The binder covers a patch where a short, mostly greasy strand of the target meets the loops on either side of it, with one face of a helix close by. The target is the NERD domain-containing protein from Gemmata, and the binder is a nanobody. The poses and any effects on binding described here are computer predictions, not laboratory measurements.

Target sequence: MKADNHYEVAFDAFLRARGCAVVPVVESRRSYLDTSEVKSPDFLTLAPAGAKLVIDVKGRKFPGAGKGGTPRRSWQNWCELEDVESLARWSDRLGDGFQGVLAFVYDVALQFELPPCTPDVFAFRGHVFLFRGVPVGEYRRHMRTRSPRWRTVHLPSADFRRLVKPITHFLAPAGAKAEELLTGSTG
Starting nanobody: QVQLVETGGGLVQPGGSLKLSCAASGSTSSILLMGWYRQAPGKQRELVATMYNSGRTYSEDSVKGRFTISRDNAKNTVYLQMNSLKPEDTAVYYCNALLEGSPAGYYWGQGTQVTVSS

The two are predicted to dock like this:
């Protein structure tokens, strides 16, 4: 099962370093949800400011592997359809302030230079990670089929750019999130 | 939690040389990389060179062969030796660092001015 889960380990370390409580989802504690055959998310998280998240991690190398070994320089955002639907159901079932977030964890090649002031860059165990998130509801609303055979979906690039946020956006208090999104107009 | 202090900037004539220093203090044991960036008036800040903890380096193509990044681990200091300076190298030069395990992202110095003019 484990093809080196360094994306989840780094993301966990990042959340804990920011003071979040991180609860990995354990199969034995969720027989009710498991009997409904809902695929488990990776984490439940409580931020210090009170934000509650249910998170599924999507690890990606950047640049990615392209056809014939040519590096792919797009920020890949594809997911298995089942993961998106299961996270949405988990968010609905948990209710009461829990937000479902697809967390894209990019392992950025050391030769690639990120723009100055890029938010949510995290050095961990010799890797440079970049953390981004999309609310599962928004992802689900705008996703397109990527591969019918492999049952994958993705966001078109324009939608991803509009919807994606630094992962710390989701850790902020709800009021502060609204204020930050409206920065530039005080009032 | 690191503080970065750049020194060594100044005014030089074209063809001249400068050596910039960036001294790190605070929680320096976890530094994964340190780098130099520059920002010319009216332009965005751009990468110049990077020193990784492994000793591997990277330099932007426009400065390769003219600028060399080096370090002194005992002093937690990186240097940028700048040779064959041109007027287009005029900028504020900033040092940065990325720390293992720190969620704060990059740490930045205050910058040091380099002016190349005849």
């Amino acid at each position: 099962m484990k093809a080196d889960n360094h994306y989840e380990v780094a993301f966990d370390a990042f959340l804990r370093a920011r003071g979040c409580a991180v609860v990995p989802v354990v199969e034995s504690r969720r027989s009710y949800l498991d009997t409904s055959e809902v695929k488990s998310p990776d984490f439940l998280t409580l931020a210090p400011a009170g934000a509650k998240l249910v998170i599924d991690v999507k690890g990606r190398k950047f640049p990615g592997a392209g056809k014939g070994g040519t590096p792919r320089r797009s920020w890949q955002n594809w997911c298995e359809l089942e993961d998106v639907e299961s996270l949405a159901r988990w968010s609905d079932r948990l209710g009461d302030g829990f937000q479902g977030v697809l967390a894209f964890v990019y392992d950025v090649a050391l030769q690639f230079e990120l723009p100055p002031c890029t938010p949510d860059v995290f050095a961990f165990r010799g890797h440079v990670f970049l953390f981004r998130g999309v609310p599962v509801g928004e992802y689900r609303r705008h996703m397109r089929t990527r591969s019918p055979r492999w049952r994958t979906v993705h966001l078109p690039s324009a939608d991803f750019r509009r919807l994606v946020k630094p992962i710390t956006h989701f850790l902020a208090p709800a009021g502060a999130k609204a204020e930050e999104l409206l920065t530039g107009s005080t009032g | 939690q690191v503080q970065l202090v750049e020194t060594g900037g100044g005014l030089v004539q074209p063809g001249g040389s400068l050596k910039l220093s960036c001294a790190a203090s605070g929680s320096t044991s976890s530094i994964l990389l340190m780098g130099w960036y520059r920002q010319a008036p009216g332009k965005q800040r751009e990468l110049v060179a990077t020193m990784y903890n492994s000793g591997r380096t990277y330099s932007e193509d426009s400065v390769k062969g003219r600028f060399t990044i080096s370090r002194d681990n005992a002093k937690n200091t990186v240097y940028l030796q700048m040779n064959s300076l041109k007027p287009e190298d005029t900028a504020v030069y900033y040092c940065n660092a990325l720390l293992e395990g720190s969620p704060a992202g990059y740490y930045w110095g205050q910058g040091t001015q380099v002016t190349v003019s005849s």

Numbering is sequential along each chain, not an antibody scheme. On the target, the strand supplies V121, F122, A123, F124 and V128, the loops supply L110 to P116 plus R125 and G126, and the helix supplies F14, A17 and R18. In the starting model, the binder's CDR3 does most of the work on the strand and helix: L98 sits on V121, A123 and V128, E100 reaches the R125 backbone, G101 pairs backbone to backbone with A123, and P103 covers the helix. CDR1 adds L32 against A123. CDR2 (Y52, Y58) and the framework (Y37, R45, L47, W108) cover the L110 to P116 loop.

Step 1: L32F

The swap is L32F, in CDR1, and it far outperforms the starting design in silico, so F32 is carried forward. The binder's L32 touches only the target's A123. F32 still covers A123 and also reaches L110, G126 and V128, while Y52 gives up its packing on L110. A likely reason is that the larger aromatic ring fills more of this mostly nonpolar surface.

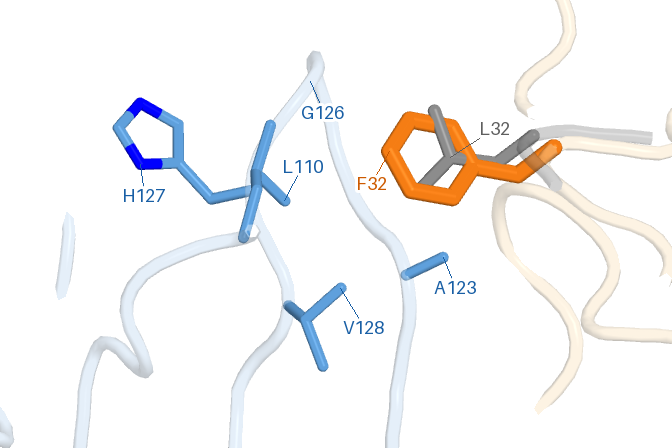
Close-up of L32F near the target's L110, A123, G126, H127 and V128, with the old side chain in gray, the new one in orange and the target in blue. In every panel, a dashed line is a polar contact in that particular model; some don't hold up in repeat predictions, and the text doesn't count them.

Step 2: Y52R

Next comes Y52R in CDR2. It performs on par with the parent sequence, which therefore stays as it is. Y52 hydrogen-bonds to the L110 backbone and to E113 on the target. R52 keeps the first bond, loses the second and packs on L110 instead. The even result may reflect that trade: one polar contact lost, one packing contact gained.

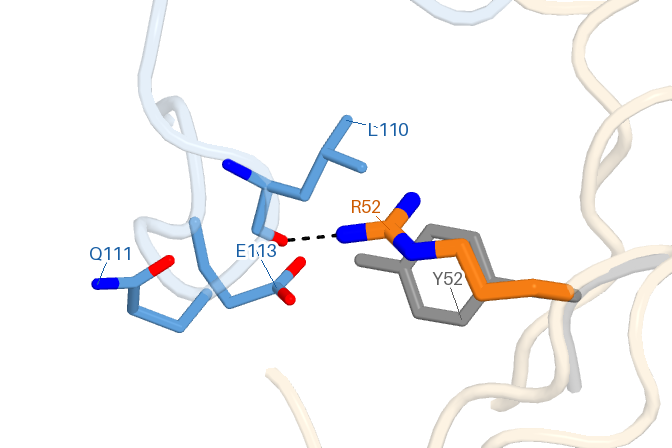
Close-up of Y52R beside the target's L110, Q111 and E113.

Step 3: E100S

This swap moves to CDR3 and replaces a long acidic side chain with a short polar one. E100S far underperforms in silico and is dropped. In the parent sequence, E100 packs on the target's F124 and its side chain hydrogen-bonds to the R125 backbone. The model gives no reliable placement for the serine variant, so its contacts can't be read. Serine is probably too short to replace what glutamate does here.

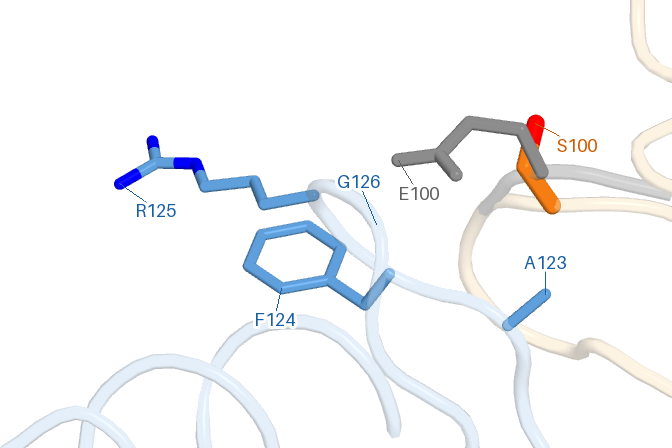
Close-up of E100S, laid onto the earlier design's pose, near the target's A123, F124, R125 and G126.

Step 4: E100M

The same position now gets a side chain of roughly glutamate's length but without its charge. E100M also falls far behind the parent sequence, and E100 stays. Again the predicted pose can't be trusted, so only the old contacts are known: packing on F124 and the hydrogen bond to the R125 backbone. Methionine could offer the packing but not that bond, which suggests that length alone is not enough.

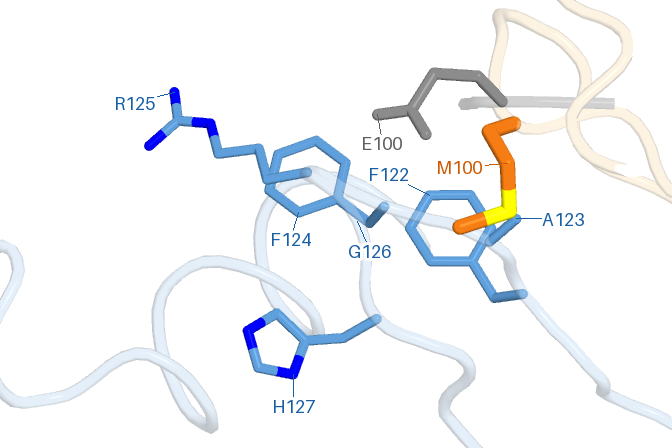
Close-up of E100M, laid onto the earlier design's pose, near the target's F122, A123, F124, R125, G126 and H127.

Step 5: L98Q

L98Q, also in CDR3, does far worse than the parent sequence in silico, and the leucine is retained. L98 rests on three nonpolar target residues, V121, A123 and V128. Glutamine is similar in size but polar, and the variant has no dependable pose. The plausible reading is that a polar amide is poorly suited to a spot lined by greasy side chains.

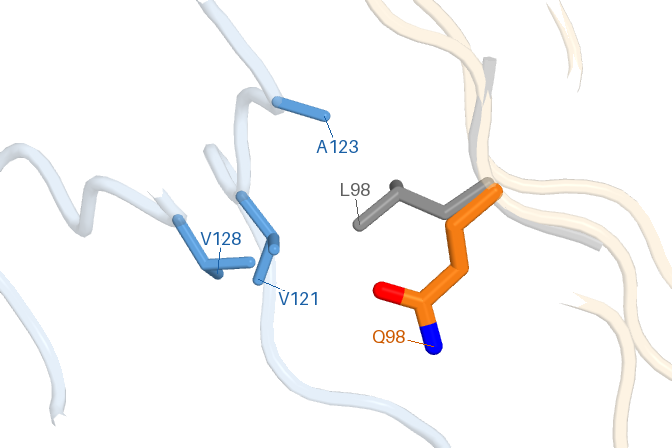
Close-up of L98Q, laid onto the earlier design's pose, near the target's V121, A123 and V128.

Step 6: G101F

Here the smallest residue in CDR3's contact stretch becomes one of the largest. G101F underperforms the parent sequence and is not kept. The backbone pairing with the target's A123 survives, and F101 even adds packing on F124. Elsewhere, Y52 swaps its hydrogen bond to E113 for packing on L110. These contacts don't really explain the loss: the direct ones are kept or improved, and a similar trade at Y52 came at no clear cost in step 2.

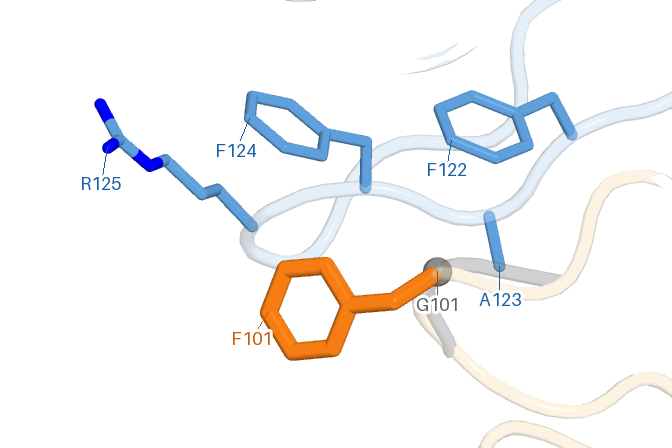
Close-up of G101F near the target's F122, A123, F124 and R125.

Step 7: L98V

L98V keeps the side chain nonpolar and makes it slightly smaller. Even so, it far underperforms in silico, and L98 remains. The leucine's contacts with V121, A123 and V128 are the ones at stake, and the valine variant gets no trustworthy pose. Taken with L98Q, this suggests the site needs a side chain that is both greasy and as large as leucine.

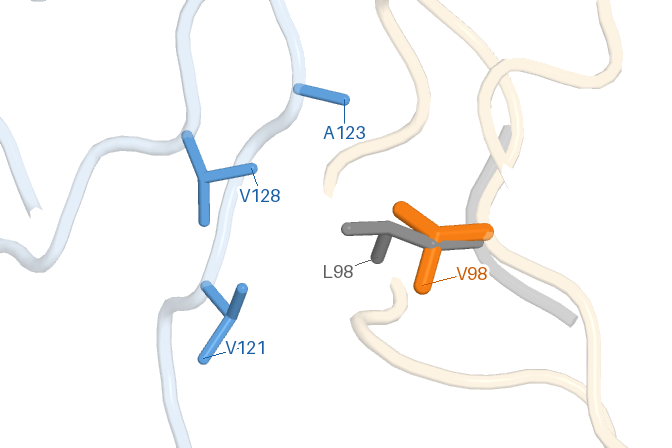
Close-up of L98V near the target's V121, A123 and V128.

Step 8: S102D

S102D puts a negative charge in CDR3, and it outperforms the parent sequence, so D102 is carried forward alongside F32. The residue itself makes only light contact with the target's V121 and F122, both before and after. The changes are in its surroundings: P103 now also packs on F122, and Y52 packs on L110 while losing its hydrogen bond to E113. The extra packing by P103 may help, but the contacts don't firmly account for the gain.

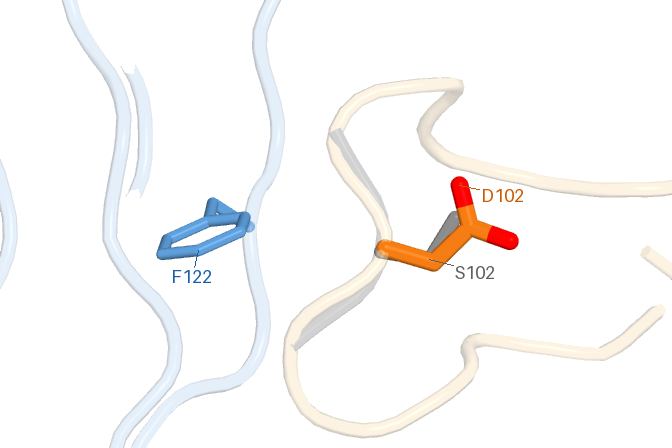
Close-up of S102D near the target's F122.

Step 9: D102I

The new aspartate is now exchanged for a greasy, branched side chain. D102I underperforms, and the parent sequence keeps D102. I102 still grazes F122 but no longer V121. Y58 gains packing on Q111, while P103 loses the hydrogen bond its backbone makes to the target's R18. That lost bond is a possible cause. The result also suggests that simply making position 102 greasier doesn't help.

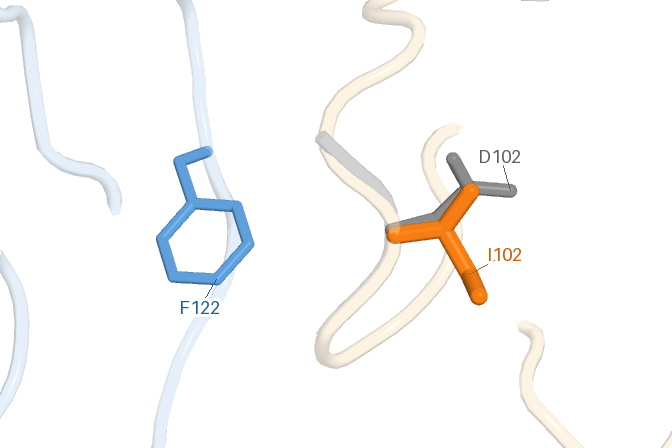
Close-up of D102I near the target's F122.

Step 10: P103G

P103G strips the side chain from the residue that covers the helix. It far underperforms the parent sequence and is rejected. P103 packs on the target's F14, A17, R18 and F122, and its backbone hydrogen-bonds to R18. With glycine the model offers no reliable pose. Since glycine has no side chain to pack with, losing that coverage is the likely problem.

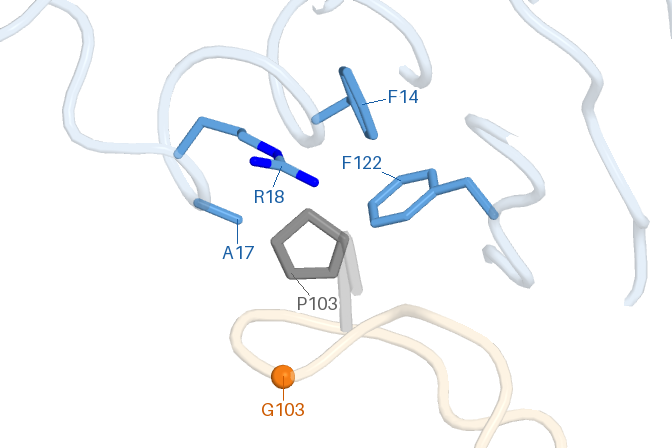
Close-up of P103G, laid onto the earlier design's pose, near the target's F14, A17, R18 and F122.

Step 11: P103Y

If no side chain is tried above, a large aromatic one comes next. P103Y underperforms in silico too, though by less than the glycine, and P103 stays. Y103 still packs on F14, A17 and R18, but it loses F122 and the backbone hydrogen bond to R18. Its greater bulk seems to bring no new contact in return.

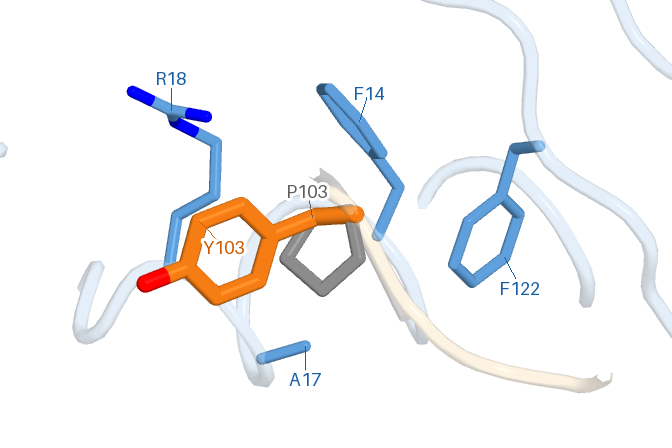
Close-up of P103Y near the target's F14, A17, R18 and F122.

Step 12: F32Y

F32Y adds a single hydroxyl to the CDR1 phenylalanine. The variant underperforms the parent sequence, so F32 is kept. Y32 holds on to A123 and G126 and hydrogen-bonds to the G126 backbone, but it gives up L110 and V128. Y58 picks up packing on Q111. The new polar contact apparently doesn't repay the lost greasy ones.

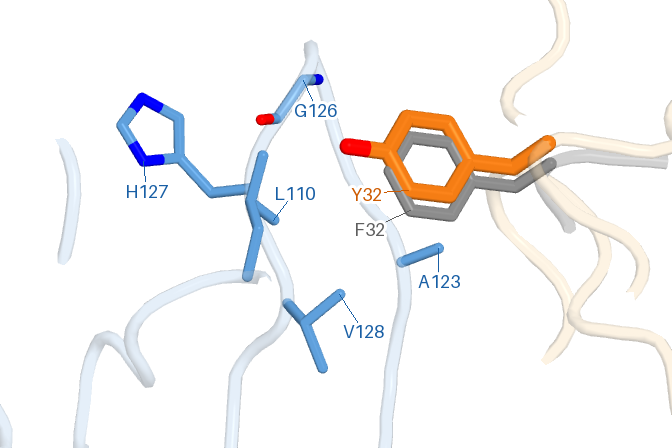
Close-up of F32Y near the target's L110, A123, G126, H127 and V128.

Step 13: G105D

G105D introduces an acidic side chain late in CDR3, where glycine only skims the target's V121. It far underperforms in silico and goes no further. D105 packs on P119 and hydrogen-bonds to the D120 backbone, and T50, Y52 and Y58 all gain contacts with E113. On the other side, P103 loses F122, and D105 lies close to D120, which carries the same negative charge. That repulsion is the likeliest reason the added contacts don't pay off.

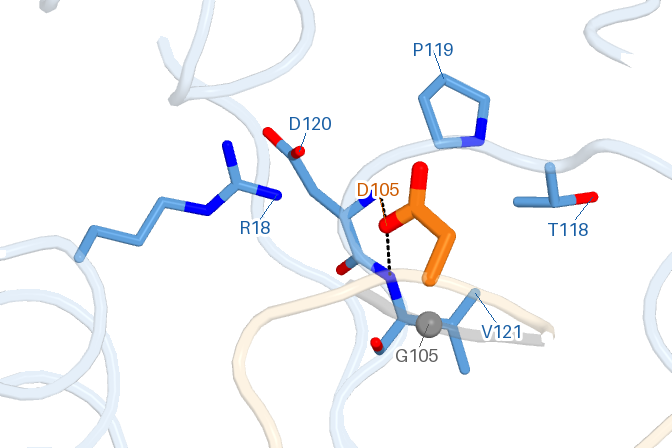
Close-up of G105D near the target's R18, T118, P119, D120 and V121.

Step 14: Y52L

Back in CDR2, Y52L replaces an aromatic residue that can hydrogen-bond with a purely greasy one. It comes out level with the parent sequence, which is left unchanged. L52 keeps the packing on L110 but loses the hydrogen bond to its backbone. Y58, meanwhile, gains packing on L110 and Q111, which may make up for the loss.

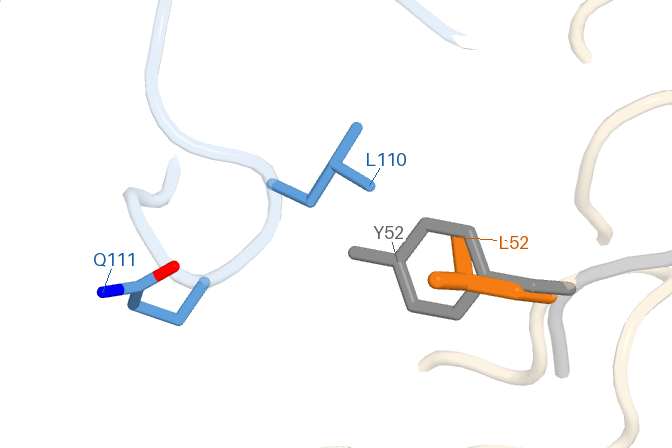
Close-up of Y52L near the target's L110 and Q111.

Step 15: P103V

P103V tests a compact, nonpolar stand-in for proline. It underperforms as well, and P103 is retained. Here the contact list is no help: V103 packs on the same F14, A17, R18 and F122, and its backbone keeps the hydrogen bond to R18. One possibility is that proline's rigid ring holds the loop in shape better, but the contacts can't show that.

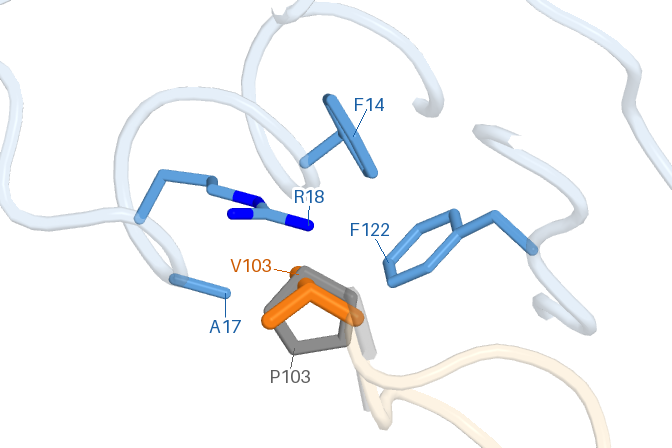
Close-up of P103V near the target's F14, A17, R18 and F122.

Step 16: T50R

T50R places a long, positively charged side chain in CDR2. It outperforms the parent sequence and joins F32 and D102 in it. T50 has no lasting contact with the target. R50 hydrogen-bonds to the backbone of both L110 and F112. The probable benefit is reach: a long polar side chain can use loop backbone that threonine leaves untouched.

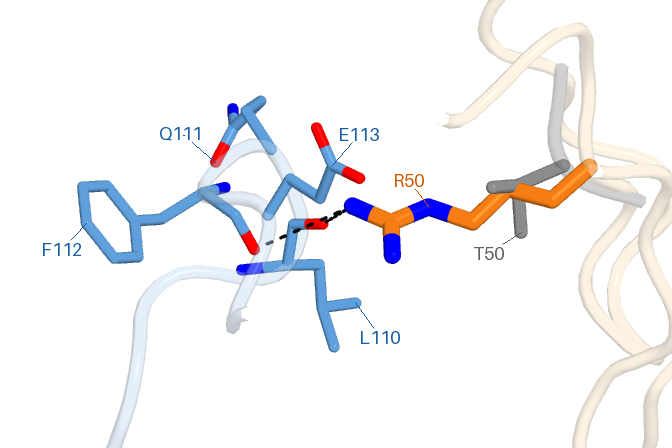
Close-up of T50R near the target's L110, Q111, F112 and E113.

Step 17: Y52R

Y52R returns, now in a parent sequence that also carries D102 and R50. This time it underperforms, and Y52 stays. R52 makes the same contacts as Y52, a hydrogen bond to the L110 backbone and packing on L110, but R45 loses P116 and L47 loses its packing on E113. Crowding two positive charges, R50 and R52, into CDR2 may contribute, though D102 also differs from step 2, so the cause isn't isolated.

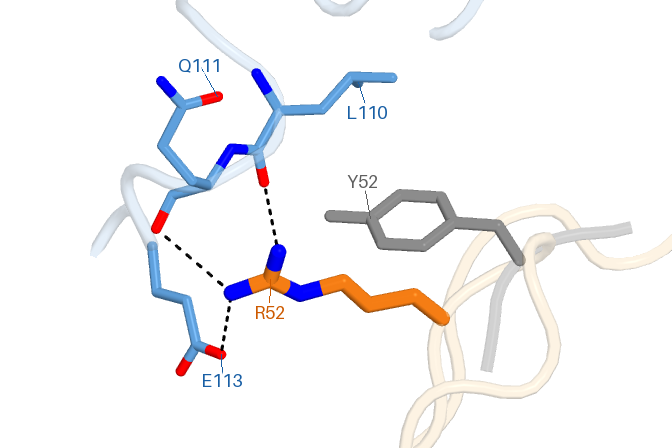
Close-up of Y52R near the target's L110, Q111 and E113.

Where it ends up

The overall best is the design from step 16, L32F/S102D/T50R, which far outperforms the starting nanobody in silico.

Final nanobody: QVQLVETGGGLVQPGGSLKLSCAASGSTSSIFLMGWYRQAPGKQRELVARMYNSGRTYSEDSVKGRFTISRDNAKNTVYLQMNSLKPEDTAVYYCNALLEGDPAGYYWGQGTQVTVSS

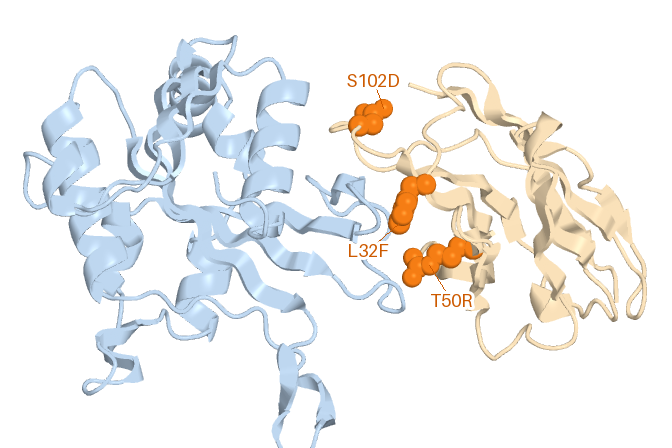
The whole final complex, with the target in pale blue, the binder in pale orange and the side chains that differ from the start shown as orange spheres.

What this target wants from a binder

The predictions favor greasy side chains of the right size against the strand. At position 98, leucine suits V121, A123 and V128, while a polar or slightly smaller replacement costs a great deal. At position 32, phenylalanine is preferred to both leucine and tyrosine, so a broad, fully nonpolar ring looks best near L110, A123, G126 and V128.

At the edge of the strand, position 100 calls for glutamate, which combines packing on F124 with a hydrogen bond to the R125 backbone. Neither a short polar residue nor an uncharged one of similar length replaces it. Against the helix, position 103 favors proline over glycine, tyrosine and valine, although the valine result shows that contacts alone don't explain why.

For the L110 to E113 loop, the predictions favor a long side chain at position 50 that can hydrogen-bond to the loop's backbone, as arginine does. Position 52 is more forgiving: arginine and leucine each match tyrosine in earlier parents, but arginine loses ground once R50 and D102 are present. Aspartate is the best of the three residues seen at position 102, for reasons that remain unclear.

As for what to avoid, the predictions speak against bulk at G101, on the evidence of one swap, and against an acidic residue at G105, close to the target's D120. The framework contacts with P116 and E113, and Y106 on V121, are never varied directly, so their importance remains untested.